Q: How can a two-helix minibinder cover a surface where aromatic and aliphatic side chains lie among acidic and polar ones, which are costly to strip of water? The target is a jacalin-type lectin domain-containing protein from Paramecium, possibly just one domain of it.

Target: MEGKYLPIGKPQGDDFDDGMIDKISRVKIQYNKQNIVAIGIFYEQRQIYKCHNFCANSLSKFYFYVWEEEFVIEKDDYLQQVSGTYDGIYITSLQFVTYNGQSMHFKASCQGESFNIENYGDTFSSCSGSFDRNGLTSLAFKLMPLNWTDIERISNKILLLSYGHHYPQKYIPQFTQYLNYPLN

Starting binder: SKEEKERLKKEGRETQKERLYLVKQYKKLVKKIKKAKPGSEERKRLEKEKEKTFKAIEEKGERIKELKRMA

The two are predicted to dock like this:
Amino acid sequence: MEGKYLPIGKPQGDDFDDGMIDKISRVKIQYNKQNIVAIGIFYEQRQIYKCHNFCANSLSKFYFYVWEEEFVIEKDDYLQQVSGTYDGIYITSLQFVTYNGQSMHFKASCQGESFNIENYGDTFSSCSGSFDRNGLTSLAFKLMPLNWTDIERISNKILLLSYGHHYPQKYIPQFTQYLNYPLN
Amino acid sequence: SKEEKERLKKEGRETQKERLYLVKQYKKLVKKIKKAKPGSEERKRLEKEKEKTFKAIEEKGERIKELKRMA
């Protein structure tokens, strides 16, 4: 139910645990050619940003080229799917997808076995995991249940955008403005 | 009773999740239909599945309304 733990990988190196059930509204990822090396999570209600990387530890000095990208989740949207690849030691790619269909894929080496965690009626929260000097070694999220009003709104929006101009009248009134604008 | 209200709330939430799952499947079917060759048997099969899925979405919606009235 709420608080369910969904682990990827094996803990190794420095552990972290945000310990916070709240909407994730931003995900910031650093990665190099090989691995995911940092993850930052902004929690919406608490207005708290939690960032985890090996370089935050003053004990580590090493040279690597990293890319940094940020995925912003819209106010009326929630994370629905987390996927990626795991090579047996490191997470080597991550993809986040929202209920409204926004996505971002952070591709390091993409080596190893694929994983995919989807949920329906919940969202990801309370990020935890571990990393060493070479990258992210484990990752987990607790689930936060969406209230029924949000689930209904999300469901109806997806259905409206999928059905097109022949959508039954009883489902159209609250989304008429979306039908007058390009859907992308 | 308190136990019955809680049971109805649990069923309501599960029904909402089932409806959302069906809505996501409906979206996938729409995409597959757009890619299928017009007039093909595959497209005809997908159109039938899409209609079946939409009817299931409606049934779950009606059950949710019923559960709200009972709670």
């Amino acid at each position: 139910m709420e608080g369910k733990y969904l682990p990827i990988g094996k803990p190794q190196g420095d552990d972290f645990d945000d310990g916070m059930i709240d909407k994730i509204s931003r995900v910031k990822i650093q990665y190099n050619k090989q691995n995911i090396v940092a993850i930052g999570i902004f929690y919406e209600q608490r207005q708290i940003y939690k960032c985890h990387n090996f370089c935050a530890n003053s004990l580590s000095k090493f040279y690597f080229y990293v890319w940094e990208e940020e995925f912003v989740i819209e106010k009326d949207d929630y994370l629905q799917q987390v996927s990626g690849t795991y090579d047996g030691i490191y997470i080597t790619s991550l993809q986040f997808v929202t209920y409204n269909g926004q996505s971002m894929h952070f591709k390091a080496s993409c080596q190893g076995e694929s994983f995919n965690i989807e949920n329906y009626g919940d969202t990801f929260s309370s990020c935890s995991g571990s990393f060493d000097r070479n990258g992210l070694t484990s990752l987990a999220f607790k689930l936060m249940p969406l209230n029924w009003t949000d689930i209904e709104r999300i469901s109806n929006k997806i259905l409206l955008l999928s059905y097109g101009h022949h959508y039954p009248q009883k489902y159209i009134p609250q989304f008429t403005q979306y039908l007058n604008y390009p859907l992308n | 009773s308190k136990e019955e209200k809680e049971r109805l709330k649990k069923e309501g939430r599960e029904t909402q999740k089932e409806r959302l799952y069906l809505v996501k499947q409906y979206k996938k079917l729409v995409k597959k239909i757009k890619k299928a060759k017009p007039g093909s048997e595959e497209r005809k099969r997908l159109e039938k599945e899409k209609e079946k899925t939409f009817k299931a979405i409606e049934e779950k919606g009606e059950r949710i309304k019923e559960l709200k009235r009972m709670a």

A: It has to balance burial against polar partnerships. All structures and binding effects here are computed, with none measured. Each step edits the current lead, the best design so far, and only improvements carry forward. Contact residues numbered 80 and above are the target's.

Q: Binder Lys68 lies against target Trp148 and forms a salt bridge with Glu152. What does K68L do?

A: The modelled interaction gets weaker. Leucine keeps the Trp148 contact but cannot pair with Glu152, which probably accounts for the loss.

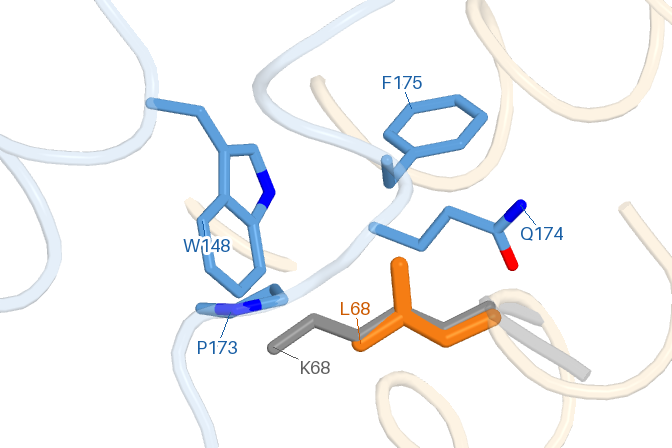
K68L near target Trp148, with the old side chain gray, the new one orange and target residues blue. Here and below, any dashes link polar atoms that lie close in one sampled model; only those that persist from model to model count as bonds in the text.

Q: And Y21M/V23M? Binder Tyr21 touches Tyr120, while Val23 sits against Ser155, Ile158 and Leu159 on a target helix.

A: The pair is predicted to be harmful. Both methionines keep those partners, but the binder shifts and its Arg19 loses a hydrogen bond to Asn156. Extra length at 23 may be responsible, though neither edit is isolated.

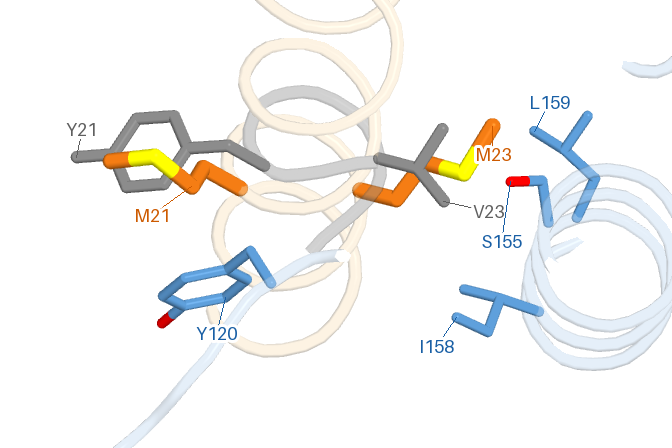
Y21M/V23M beside target Tyr120, Ser155, Ile158 and Leu159.

Q: R19W/F54A replaces that Asn156 partner along with binder Phe54, which contacts Leu159 and Tyr163. What happens?

A: The modelled interaction gets much weaker. The binder cannot be placed reliably, so there are no new contacts to interpret.

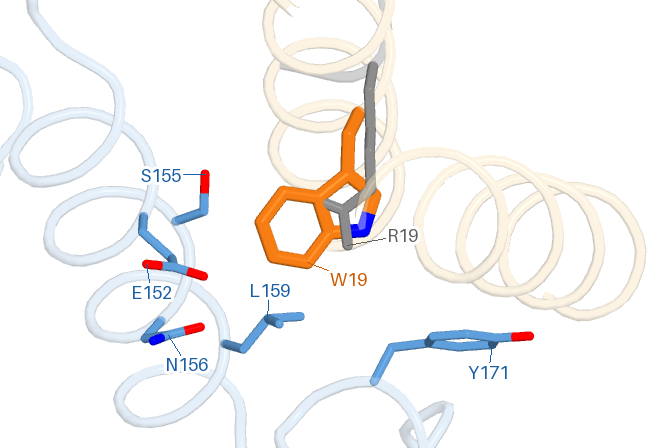
R19W near target Glu152, Ser155 and Asn156.

Q: What about Y21R/V23I, at the positions facing Tyr120 and the target helix?

A: It is predicted to be harmful. Both keep their partners and hydrogen bonds appear elsewhere, but binder Leu20 leaves Ile151 and Lys27 leaves Ile158. Either edit could be disturbing neighbouring packing.

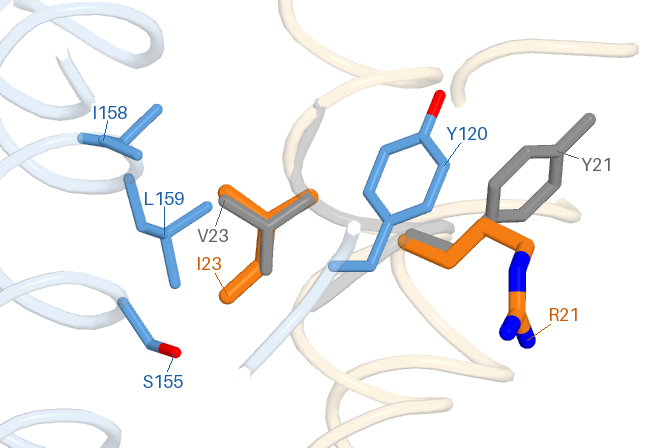
Y21R/V23I with target Tyr120, Ser155, Ile158 and Leu159.

Q: How does R19Q fare, changing only the residue bonded to Asn156?

A: The computed interaction weakens. Glutamine finds no lasting partner and the binder shifts, although its Glu58 gains contact with Tyr171. Arginine's reach seems to matter.

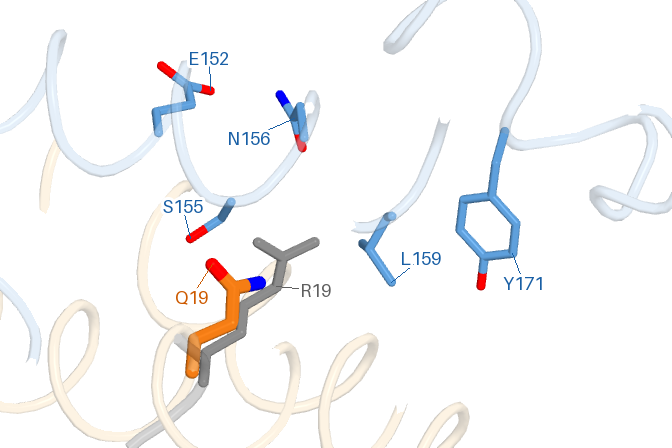
R19Q near target Asn156 and Tyr171.

Q: Binder Arg13 bonds to the backbone of Gly121 and Leu146, pairs with Asp122 and touches Pro145. What follows from R13K?

A: It is predicted to be harmless, with no gain. Lysine only grazes Leu146, while binder Glu58 picks up Tyr171. Arginine's network may be worth little overall, or the new contact may compensate.

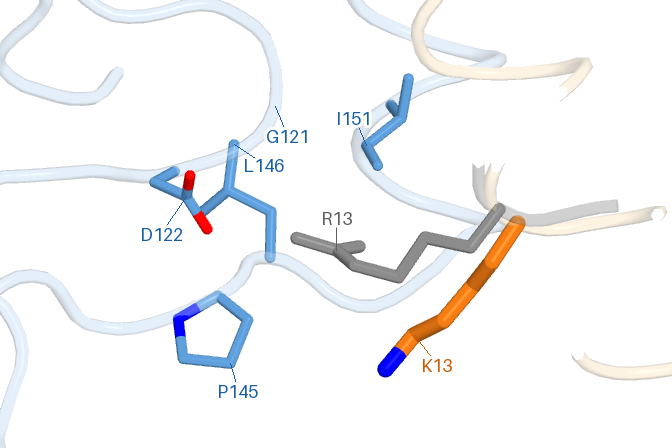
R13K with target Gly121, Asp122, Pro145 and Leu146.

Q: And V23L alone, where valine meets Ser155, Ile158 and Leu159?

A: The modelled interaction gets weaker. Leucine misses Ile158, and binder Arg19, Leu20 and Tyr26 lose contacts too. As with methionine and isoleucine, a larger side chain seems to unsettle its neighbours.

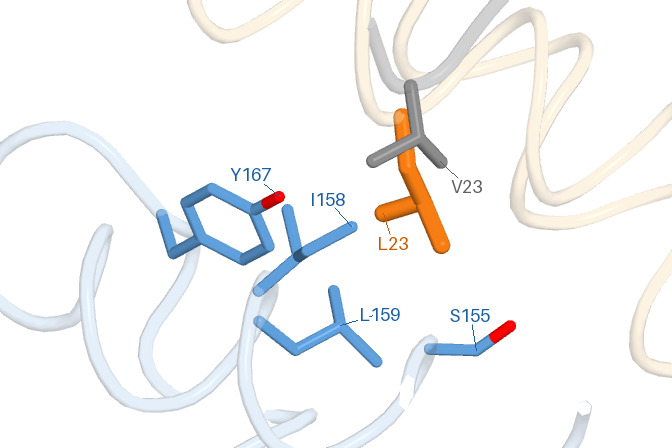
V23L against target Ser155, Ile158 and Leu159.

Q: Binder Gln16 touches Trp148 and Ile151, and Leu20 sits among Tyr99, Tyr120, Ile151 and Ser155. What does Q16Y/L20S do?

A: It is predicted to be very harmful, and no dependable arrangement emerges. Serine plausibly leaves a hydrophobic hollow unfilled, but the bulky tyrosine could also contribute.

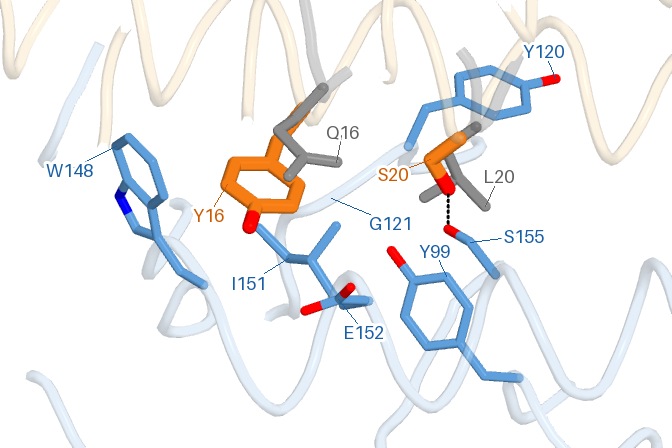
Q16Y/L20S among target Tyr99, Tyr120, Trp148 and Ile151.

Q: What about R13L, replacing the arginine that engages Asp122 and the nearby backbone?

A: The modelled interaction gets stronger, and this becomes the current lead. Leucine rests against Trp148, and binder Gln16 gains Glu152. Covering the indole ring probably pays better than polar bonds that compete with water.

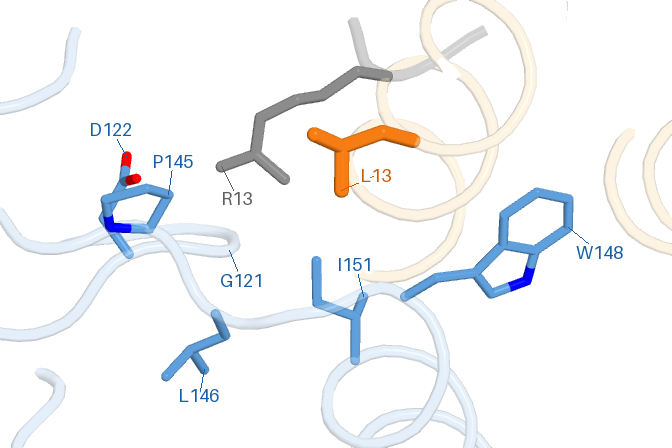
R13L near target Asp122, Leu146 and Trp148.

Q: On that lead, Arg19 bonds to Asn156, and Phe54 touches Leu159, Tyr163 and Tyr171. How does R19N/F54Y compare?

A: The computed interaction is far weaker. Asparagine merely brushes Ser155, and tyrosine retains only Tyr163. Lost reach and an awkwardly placed hydroxyl may both contribute.

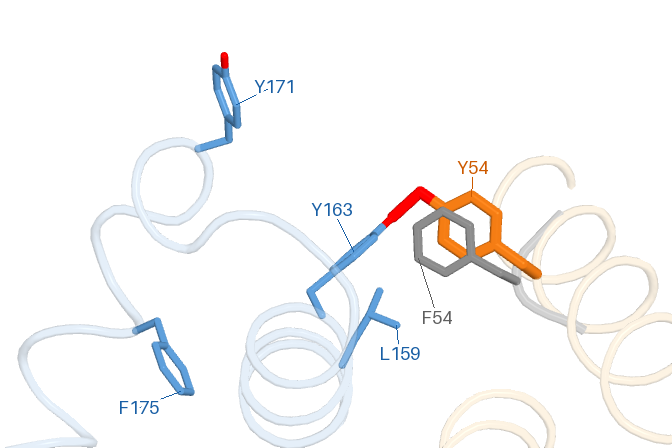
F54Y among target Leu159, Tyr163 and Tyr171.

Q: Binder Lys28 forms a salt bridge with Glu118. What does K28R change?

A: It is predicted to be harmless but is not kept. Arginine holds no steady contact, suggesting that the bridge contributes little.

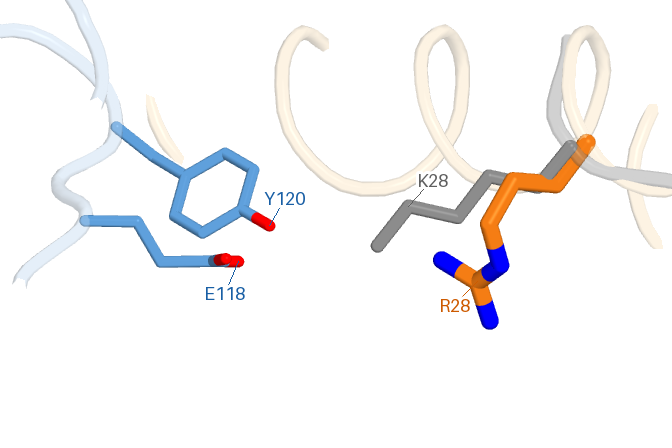
K28R near target Glu118 and Tyr120.

Q: And K24F/Y26F? Binder Lys24 touches Tyr120, while Tyr26 meets Leu159, Ser162 and Tyr163.

A: This step is predicted to be helpful, and both edits join R13L in the current lead. Phe24 spans Gln80, Tyr99, Tyr120 and Ile158, while Phe26 keeps tyrosine's partners. Broader packing at 24 is a plausible reason, though the credit cannot be divided.

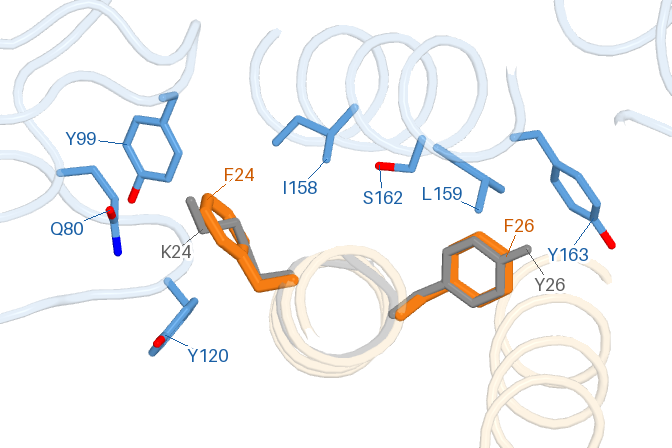
K24F/Y26F with target Gln80, Tyr99, Tyr120, Ile158 and Tyr163.

Q: Binder Lys17 now touches Gly121 and pairs with Asp122. What happens with K17E?

A: The modelled interaction weakens. Glutamate puts a negative charge beside Asp122, probably turning attraction into repulsion.

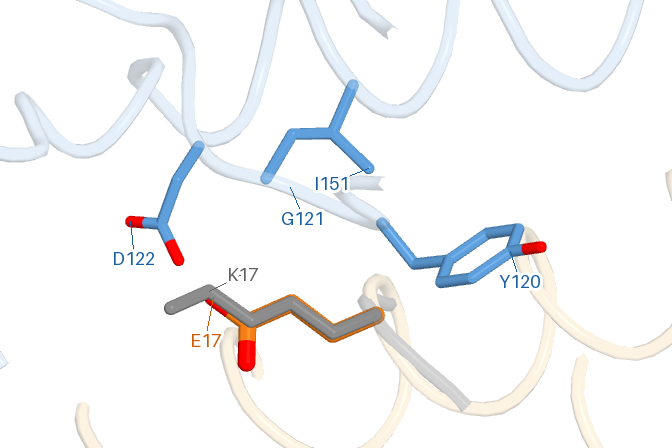
K17E beside target Gly121 and Asp122.

Q: F26Y/K27L changes the ring against Leu159, Ser162 and Tyr163, and the lysine against Ile158. What is the result?

A: The pair is predicted to be harmful. Leu27 touches Ile158 and Ser162, but Tyr26 misses Tyr163, binder Arg19 loses Asn156, and Phe54 loses Leu159. Either edit may upset the fit along this helix.

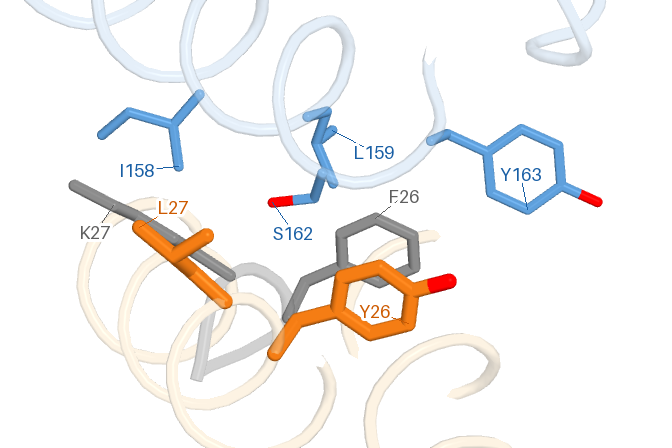
F26Y/K27L along target Ile158, Leu159, Ser162 and Tyr163.

Q: What does K17S do to the position next to Gly121 and Asp122?

A: The computed interaction gets weaker. Serine bonds to the backbone of Tyr120, apparently too little to replace lysine's salt bridge and packing.

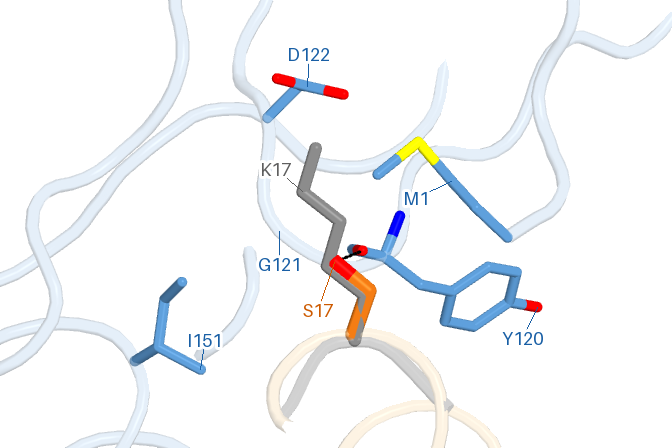
K17S near target Tyr120, Gly121 and Asp122.

Q: In the current lead, Lys28 only skims Glu118 and Tyr120. How does K28R fare here?

A: The modelled interaction is about the same, so lysine stays. Arginine pairs with Glu118 and bonds to Tyr120, but these contacts bring no evident benefit.

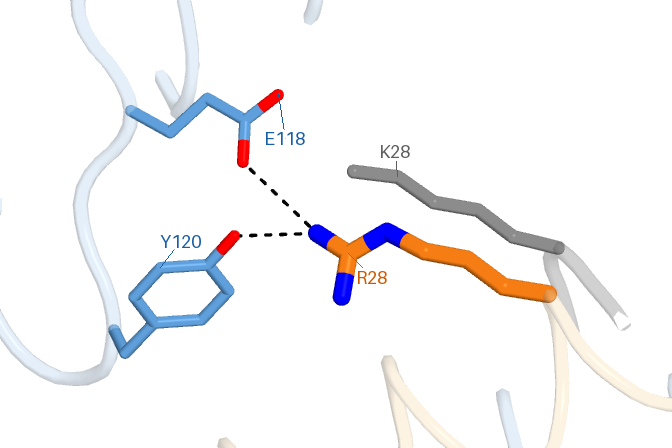
K28R beside target Glu118 and Tyr120.

Q: And K17L, in place of the lysine at Gly121 and Asp122?

A: It is predicted to be harmless, without displacing the lead. Leucine contacts Ile151 instead, so hydrophobic packing may offset the lost salt bridge.

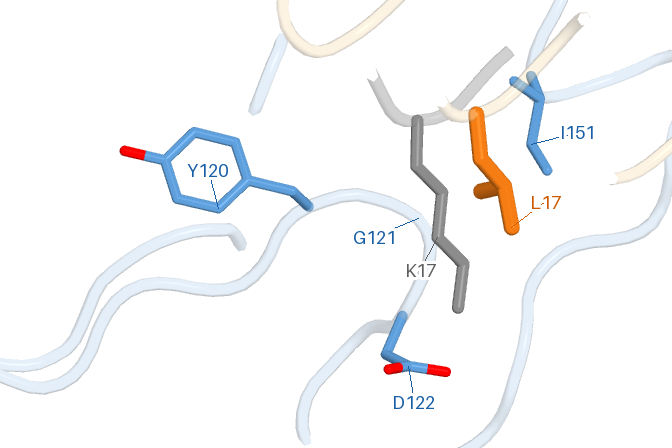
K17L with target Asp122 and Ile151.

Q: K17M/V30E changes the same lysine and binder Val30, which just reaches Ser162. What happens?

A: The modelled interaction gets weaker. Methionine touches Gly121 and Ile151 without the salt bridge, while glutamate still only grazes Ser162. Since leucine is tolerated at 17, the contacts do not settle which edit costs more.

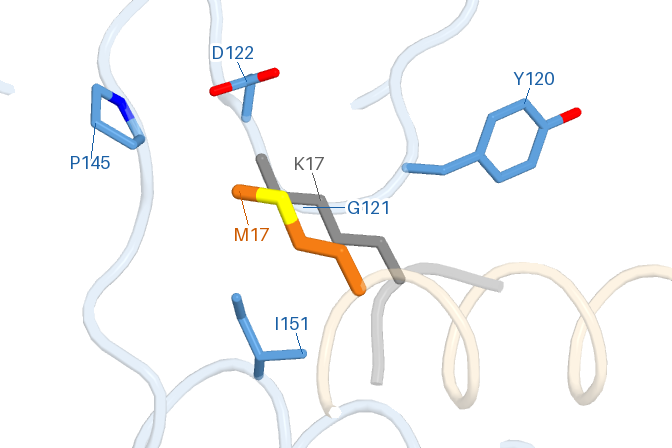
K17M near target Gly121, Asp122 and Ile151.

Q: Which design comes out best overall?

A: The one carrying R13L/K24F/Y26F. Its modelled interaction is far stronger than the starting design's, and its interface is predicted with confidence.

Best binder: SKEEKERLKKEGLETQKERLYLVFQFKKLVKKIKKAKPGSEERKRLEKEKEKTFKAIEEKGERIKELKRMA

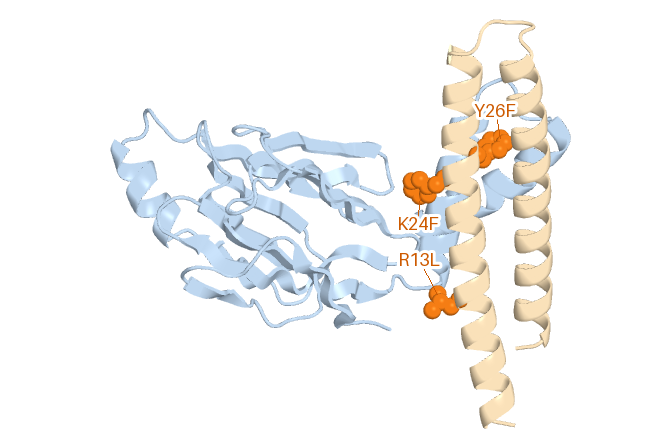
The whole complex, with the target pale blue, the binder pale orange and the R13L/K24F/Y26F side chains as orange spheres.

Q: What does this target want from a binder?

A: The predictions favor a hydrophobic face on the binder's first helix: leucine at 13 near target Trp148, Leu20 and Phe24 against Tyr99 and Tyr120, and compact Val23 with Phe26 around Leu159. From the second helix, Phe54 meets target Tyr163 and Tyr171. The evidence for 20, 24, 26 and 54 comes only from paired edits.

Around that face, they favor Arg19 reaching Asn156, lysine or leucine at 17, and lysine over leucine at 68, although its Glu152 bridge is absent from the best design. Position 28 accepts lysine or arginine. They argue against enlarging Val23, shortening Arg19, or placing serine or a negative charge at 17, beside the target's Asp122.